Reading a nanobody's grip on a helical, acid-lined patch

One tryptophan stands out in the patch studied here. It sits on a helix of the target, with glycines and a leucine for neighbors and acidic residues close by. The target is a hemerythrin-like domain-containing protein from Motiliproteus, and the binder is a nanobody. The question is which binder side chains suit this mix of greasy and negatively charged surface. Every structure and every outcome below is computed: these are predicted changes in binding, and nobody has measured them.

Target sequence: MPVVWQDAMSVGNLIIDDEHKYLFCLINGVELALKLDNNRAILKQLFEQLEEYTLSHFRQEEKTQLKMKYPGYIEHKMEHQRILEQMAALRQRVLESEPISAEEDLEVILEQETAKIDNYGEPGSGAAEPEPAESDSLNLDPQVQEQVVGLLRGWVLDHVLKTDMQMKKYLQRLPKNFL

Starting nanobody sequence: EVQLQASGGGLVQAGGSLRLSCAASGRTDDDYNMAWFRQAPGKEREFVTAINWRYGVASYTDSVKGRFTISRDNAKNTVYLEMNSLKPEDTAVYYCATDEEPSFSRAYRRDHYDYWGQGTQVTVSS

Predicted starting complex, target first:
Amino acid sequence: MPVVWQDAMSVGNLIIDDEHKYLFCLINGVELALKLDNNRAILKQLFEQLEEYTLSHFRQEEKTQLKMKYPGYIEHKMEHQRILEQMAALRQRVLESEPISAEEDLEVILEQETAKIDNYGEPGSGAAEPEPAESDSLNLDPQVQEQVVGLLRGWVLDHVLKTDMQMKKYLQRLPKNFL
Amino acid sequence: EVQLQASGGGLVQAGGSLRLSCAASGRTDDDYNMAWFRQAPGKEREFVTAINWRYGVASYTDSVKGRFTISRDNAKNTVYLEMNSLKPEDTAVYYCATDEEPSFSRAYRRDHYDYWGQGTQVTVSS
Repeated sequence: MPVVWQDAMSVGNLIIDDEHKYLFCLINGVELALKLDNNRAILKQLFEQLEEYTLSHFRQEEKTQLKMKYPGYIEHKMEHQRILEQMAALRQRVLESEPISAEEDLEVILEQETAKIDNYGEPGSGAAEPEPAESDSLNLDPQVQEQVVGLLRGWVLDHVLKTDMQMKKYLQRLPKNFL
Repeated sequence: EVQLQASGGGLVQAGGSLRLSCAASGRTDDDYNMAWFRQAPGKEREFVTAINWRYGVASYTDSVKGRFTISRDNAKNTVYLEMNSLKPEDTAVYYCATDEEPSFSRAYRRDHYDYWGQGTQVTVSS
């Protein structure tokens, strides 16, 4: 089921709300690609677009939070970092050649994998890119596809509707286009 | 204390429809998930669907998408599960559940939910 914007999701800032709407579109695009196309190259590009936009959006939120002296800035930034690490780990796990068993708990696997990344700290040093896929087609078990979509959708919804919504009472006192 | 009452189960022919209800009492907030799980004989309780009460955001397991619809009634503190195009594989005891701390990413997990209703039997004959 696609995520559909509703007015109740507004955090009271027009620019942040528009960025959230676009995040929902990107997540819906990944879901569609998993279910219809199963093409590895298209899915890789969609994951990368999602991750790049998410990073840009998080940096804008953090900049806005500093300007408005948001008391939750530190905790909010830590959640941003965790989500980005989990998205990258999910992309890598989904796109690697070794299959994911339907019996495995993908959330637990990703937590173990992101713990390894935290130990070394820097992107691009010591992290290997995945080997090229052996075929253009993924062949994820439908239950694994369901887990992938559920985690990705859930991380963004938890952030937007729980963590970002805590900003609403502060943003409502500012111009609707405050940045 | 939060209490849940599930109802609306019964016997139905394949291709038929049922509507389940889960009435909640004891909640003073509106940011929580209400979920349906089901348990077939000899199987573990599995996720069917959830809805966040405040935002109305719903999720479904793939096997029920397009056939089942979860909805809420704010005035009655009740969620409904409209079950259409029922299959014998849908035969199970259906349980409603709610969480104390809401989560979209964990809404599919049985161990996330803190309060459970008594089940209601759904039987789909072929």

Residues are numbered straight along each chain, not by an antibody scheme. The tryptophan is the target's Trp155. In the starting model, the binder's third loop (CDR3) lies near it: Phe104 packs against the target's Gly154, Leu157, Asp158 and Leu161, while Arg106 and Arg109 pair with acidic residues. From the second loop (CDR2), Tyr55 rests on the target's Ala8, Leu161 and Met165. The starting design is the first incumbent.

1. The first mutation is tyrosine in place of Ser105, in CDR3. It is predicted to leave the hold of the binder on the target, versus the incumbent, far looser. Ser105 is a small residue that packs on the target's Gly154 and hydrogen-bonds to Asp158 through both its side chain and its backbone. With tyrosine there, the model finds no placement it can trust. The likely problem is size: a bulky ring replaces a very small side chain. The incumbent stays.

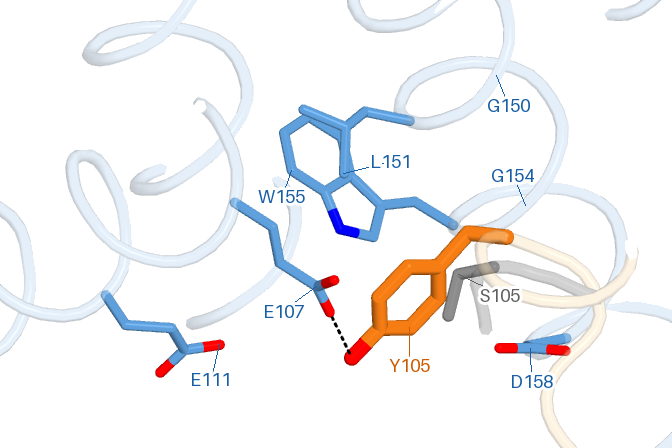
Tyrosine in place of Ser105 (new side chain orange, old one gray), near the target's Gly154, Trp155 and Asp158 in blue. Dashes in these pictures mark polar contacts in a single prediction; only those that persist from model to model count as bonds in the text.

2. Next comes arginine in place of Tyr108, also in CDR3. It seems that this variant binds the target more strongly than the incumbent, as far as the model can tell. Tyr108 makes only slight contact with the target's Asp105, Glu107 and Leu151. Arg108 instead forms a salt bridge with the target's Glu146. A positive side chain plausibly suits this acidic edge better than a neutral ring, even though Tyr55 loses its packing on Met165. This design becomes the incumbent.

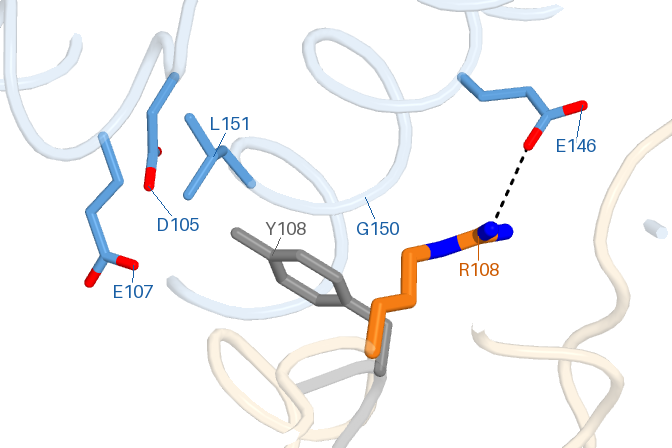
Arginine in place of Tyr108, with the target's Asp105, Glu107 and Glu146 nearby.

3. Position 105 returns, now with asparagine in place of Ser105. If this mutation is made, the binder is expected to bind the target far worse. Serine's packing on Gly154 and its hydrogen bonds to Asp158 are the contacts at stake, and the model gives no dependable pose in which asparagine replaces them. Asparagine is polar too, so polarity alone does not seem to be enough here; the contacts don't say more. The incumbent stays.

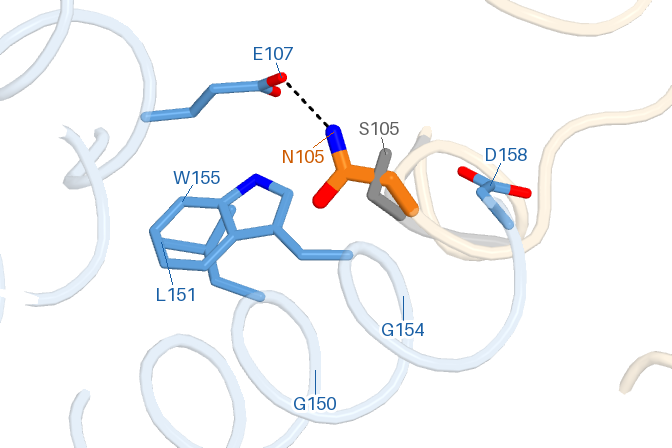
Asparagine in place of Ser105, beside the target's Gly154, Trp155 and Asp158.

4. The same position now takes leucine in place of Ser105. The mutation is predicted to leave the binder's hold on the target tighter than the incumbent's. The side-chain hydrogen bond to Asp158 goes, but the backbone one remains, and Leu105 packs on the target's Leu151, Gly154 and Trp155. A nonpolar side chain likely suits these neighbors better than serine's hydroxyl. Elsewhere, Tyr55 gains packing on Met9 and Met165, the backbone of Ala58 bonds to Arg153, and Phe104 gives up Gly154. This design is the new incumbent.

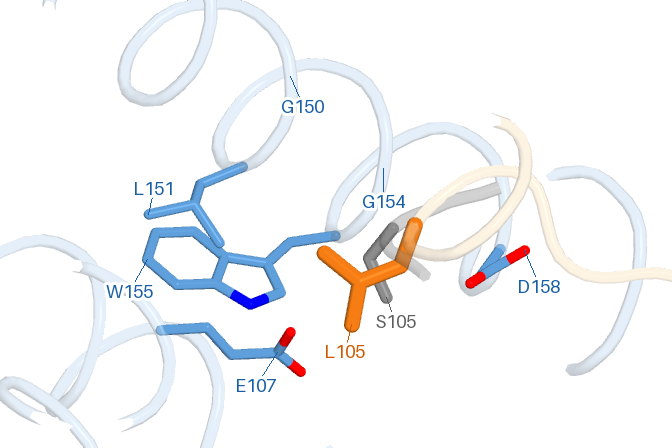
Leucine in place of Ser105, with the target's Leu151, Gly154 and Trp155.

5. Attention moves to CDR2, with leucine in place of Tyr55. It seems that this variant binds the target far less strongly than the incumbent, by the model's reckoning. Tyr55 packs on the target's Ala8, Met9, Leu161 and Met165, and its side chain hydrogen-bonds to the backbone of Leu161. Leucine is nonpolar but has neither the ring nor the hydroxyl, which may be why no convincing pose emerges. The incumbent stays.

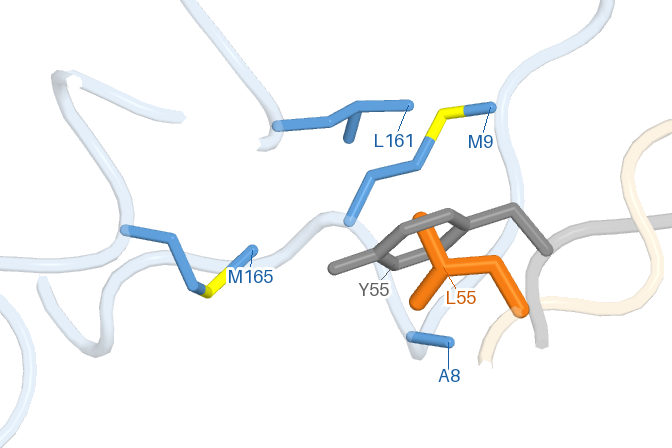
Leucine in place of Tyr55, facing the target's Ala8, Met9, Leu161 and Met165.

6. Three mutations arrive together: methionine in place of Arg54, threonine in place of Val57 and tyrosine in place of Leu105. If all three are made, the binder is predicted to bind the target far worse. Arg54 has no steady contact to lose, and Val57 only brushes the target's Met9, Arg153 and Leu157. Leu105 has more at stake, with its packing on Leu151, Gly154 and Trp155. The model cannot place the variant reliably, and the set alone doesn't show which mutation does the harm. The incumbent stays.

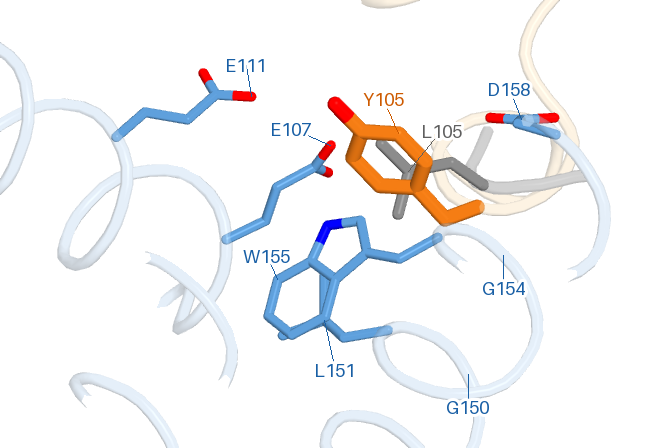
Tyrosine in place of Leu105 within the triple variant, near the target's Leu151, Gly154 and Trp155.

7. One of those mutations is now made by itself: tyrosine in place of Leu105. It is predicted to leave the hold of the binder on the target looser than the incumbent's, though not drastically so. Tyr105 keeps the backbone hydrogen bond to Asp158 and the packing on Gly154 and Trp155, and it touches Glu107. It loses Leu151, while Tyr55 loses Met165. Swapping a purely nonpolar side chain for a larger one with a hydroxyl may cost some fit. The drop is milder than the triple's, so tyrosine at 105 doesn't appear to account for all of that earlier loss. The incumbent stays.

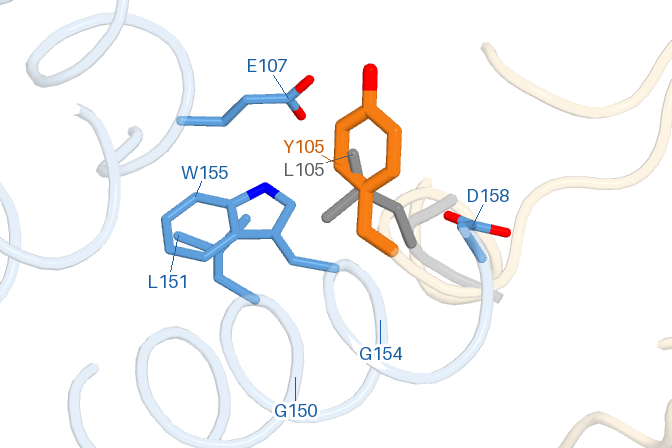
Tyrosine alone in place of Leu105, with the target's Glu107, Gly154 and Trp155.

8. Another trio follows: lysine in place of Tyr55, leucine in place of Pro102 and glycine in place of Arg109. It seems that the combined variant binds the target far less strongly than the incumbent, in the model's view. The contacts at risk are Tyr55's packing on the nonpolar patch, the backbone hydrogen bond from Pro102 to Lys162, and Arg109's salt bridges with Asp105 and Glu107. Glycine has no charge with which to replace those bridges, and lysine brings charge to a greasy spot. No trustworthy pose results, and the blame can't be divided among the three. The incumbent stays.

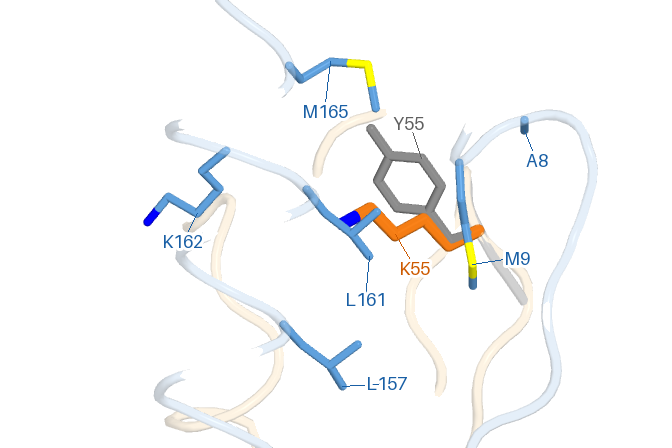
Lysine in place of Tyr55, laid onto the earlier design's pose, by the target's Ala8, Met9, Leu161 and Met165.

9. Three more mutations come as a set: isoleucine in place of Met34, isoleucine in place of Val57 and lysine in place of Arg106. If they are made together, the binder is expected to bind the target better. Residue 34, in the first loop, has no steady target contact before or after. Ile57 now packs on the target's Leu157, where valine made only glancing contact, and Lys106 keeps the salt bridge with Glu107. Some contacts disappear: Tyr55 with Met165, Ala58 with Arg153, and Tyr60 with Met1. The added nonpolar bulk at 57 may help, but no single mutation can claim the gain. This design becomes the incumbent.

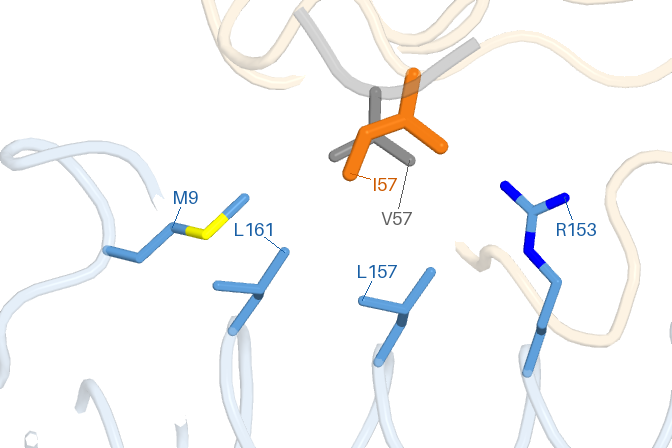
Isoleucine in place of Val57, with the target's Met9, Arg153 and Leu157.

10. In CDR3, alanine takes the place of Ser103. The mutation is predicted to leave the binder's hold on the target looser than the incumbent's. Ser103 hydrogen-bonds to the target's Asp158. Ala103 only grazes Asp158 and Lys162, and its side chain cannot form a hydrogen bond. Losing that polar link is the probable cause. The incumbent stays.

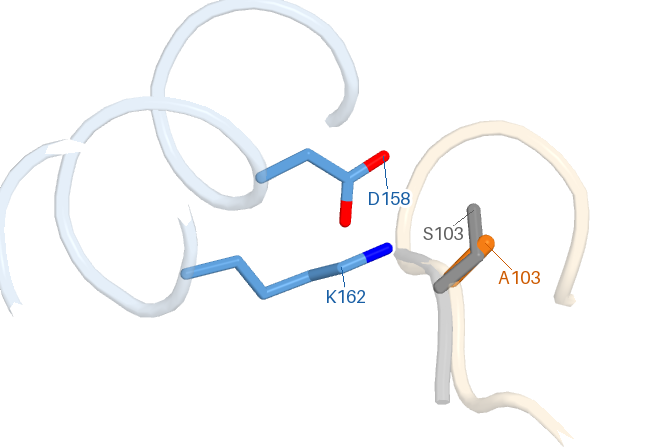
Alanine in place of Ser103, near the target's Asp158 and Lys162.

11. Position 105 is tried again, with phenylalanine in place of Leu105. It seems that this variant binds the target far less strongly than the incumbent, on the model's estimate. Yet Phe105 keeps every contact leucine had, including the backbone hydrogen bond to Asp158, and adds packing on Glu107. One visible cost is the salt bridge between Lys106 and Glu107, which is gone. That seems a thin explanation for so large a drop, and the contacts offer no fuller one. The incumbent stays.

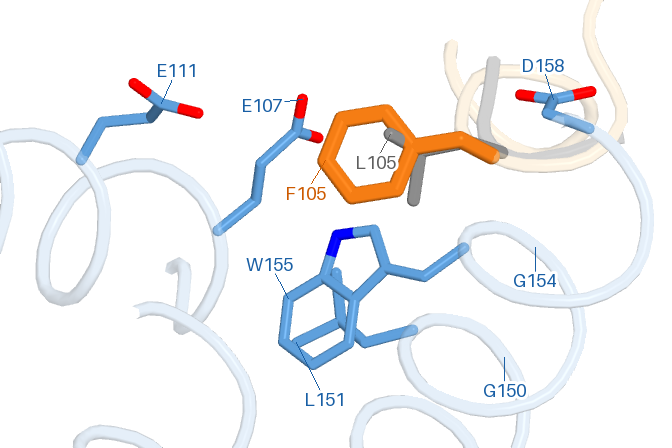
Phenylalanine in place of Leu105, with the target's Glu107, Leu151, Gly154 and Trp155.

12. Next door, leucine replaces Phe104. If this mutation is made, the binder is predicted to bind the target far worse. Phe104 packs on the target's Leu157, Asp158 and Leu161, and its backbone hydrogen-bonds to Asp158. Leucine is also nonpolar, but it is smaller and lacks the ring, so it may fill this spot less well. The model offers no pose worth relying on. The incumbent stays.

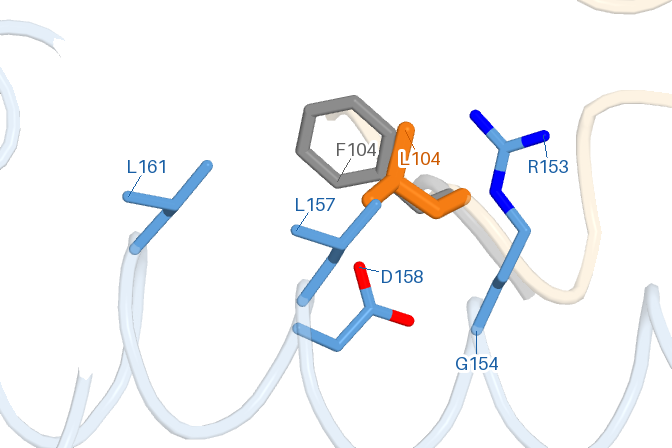
Leucine in place of Phe104, laid onto the earlier design's pose, near the target's Leu157, Asp158 and Leu161.

13. Back in CDR2, methionine stands in place of Tyr55. The mutation is predicted to leave the hold of the binder on the target far looser than the incumbent's. In the incumbent, Tyr55 packs on Ala8, Met9 and Leu161, and its backbone hydrogen-bonds to the target's Gln6. Met55 keeps that bond and the packing on Ala8 and Leu161, but loses Met9. The missing aromatic ring is a reasonable suspect, since much of the rest survives. The incumbent stays.

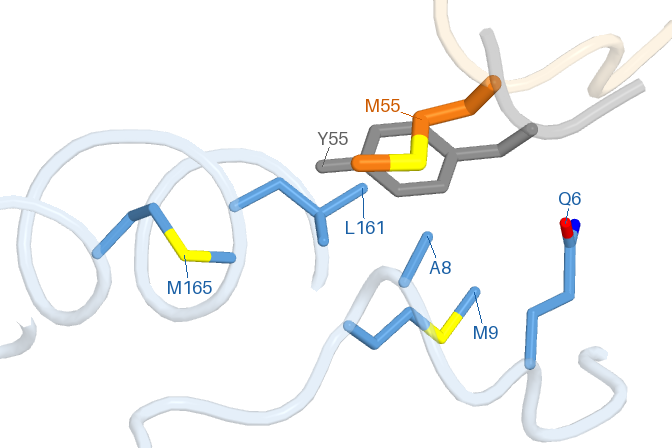
Methionine in place of Tyr55, with the target's Gln6, Ala8, Met9 and Leu161.

14. At the edge of CDR3, tyrosine replaces Lys106. It seems that this variant binds the target about as strongly as the incumbent, according to the model. The salt bridge from Lys106 to Glu107 gives way to a faint contact, and Arg109 loses its bridge to Asp105. Charge at 106 therefore looks less critical than its salt bridge would suggest. With no predicted gain, the incumbent stays.

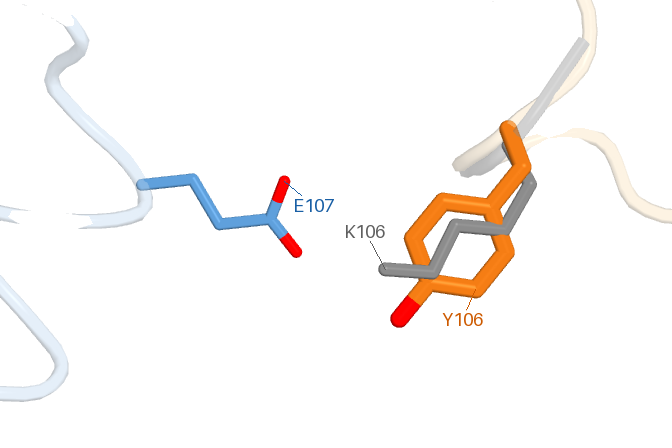
Tyrosine in place of Lys106, beside the target's Glu107.

15. Last, arginine is placed where Tyr55 was. If this mutation is made, the binder is expected to bind the target far worse. Tyr55's packing on Ala8, Met9 and Leu161 has no reliable replacement in the model. A charged side chain is probably a poor match for these nonpolar neighbors. The incumbent stays.

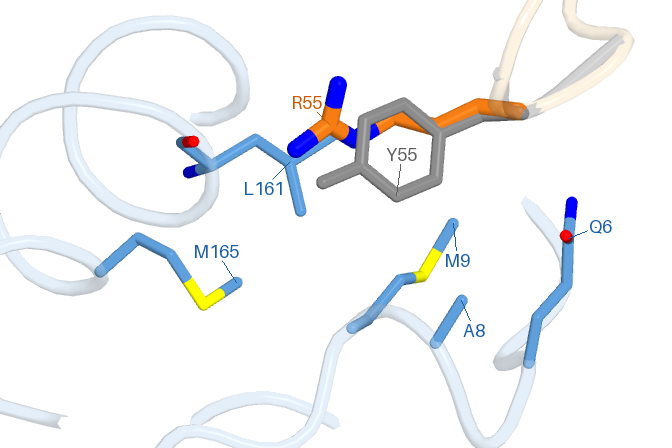
Arginine in place of Tyr55, laid onto the earlier design's pose, by the target's Ala8, Met9 and Leu161.

The best design overall is therefore the one from paragraph 9. It carries Ile34, Ile57, Leu105, Lys106 and Arg108, and is predicted to bind far better than the starting nanobody.

Final nanobody sequence: EVQLQASGGGLVQAGGSLRLSCAASGRTDDDYNIAWFRQAPGKEREFVTAINWRYGIASYTDSVKGRFTISRDNAKNTVYLEMNSLKPEDTAVYYCATDEEPSFLKARRRDHYDYWGQGTQVTVSS

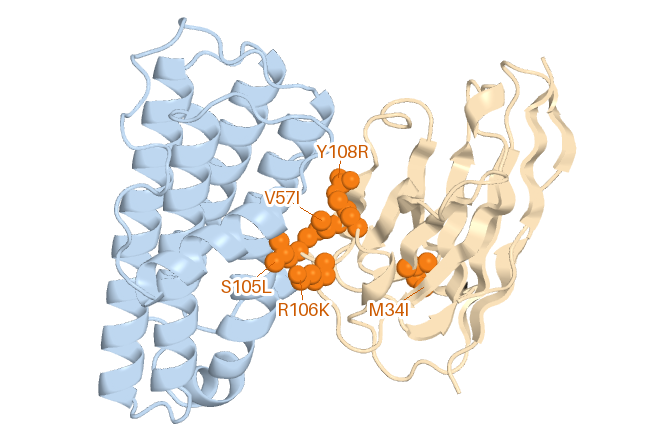
The whole final complex, target in pale blue and binder in pale orange, with the side chains that differ from the start shown as orange spheres.

What does this target want from a binder? The predictions favor two aromatic anchors. Tyr55 belongs over Ala8, Met9 and Leu161: leucine, methionine and arginine each fare far worse there, as does a set that includes lysine. Phe104 belongs against Leu157 and Leu161, where leucine is no substitute.

Between the anchors and the acidic edge, position 105 favors leucine beside Leu151, Gly154 and Trp155. Being nonpolar is not enough, since phenylalanine falls far behind, and tyrosine and asparagine also disappoint. Position 103 favors a small side chain that can hydrogen-bond to Asp158, as serine does.

Around the rim, the target's acids favor positive charge, most clearly arginine at 108, facing Glu146. Arg109 bridges Asp105 and Glu107 and looks worth keeping, though its loss was tried only alongside other mutations. Position 106 is more forgiving: lysine and tyrosine come out about even. Isoleucine at 57 is promising against Leu157, but its share of a joint gain is unknown.

The things to avoid, on these predictions, are charge in the greasy pocket under Tyr55, smaller nonpolar stand-ins for the aromatic anchors, and rings at position 105, even when they appear to make plenty of contact.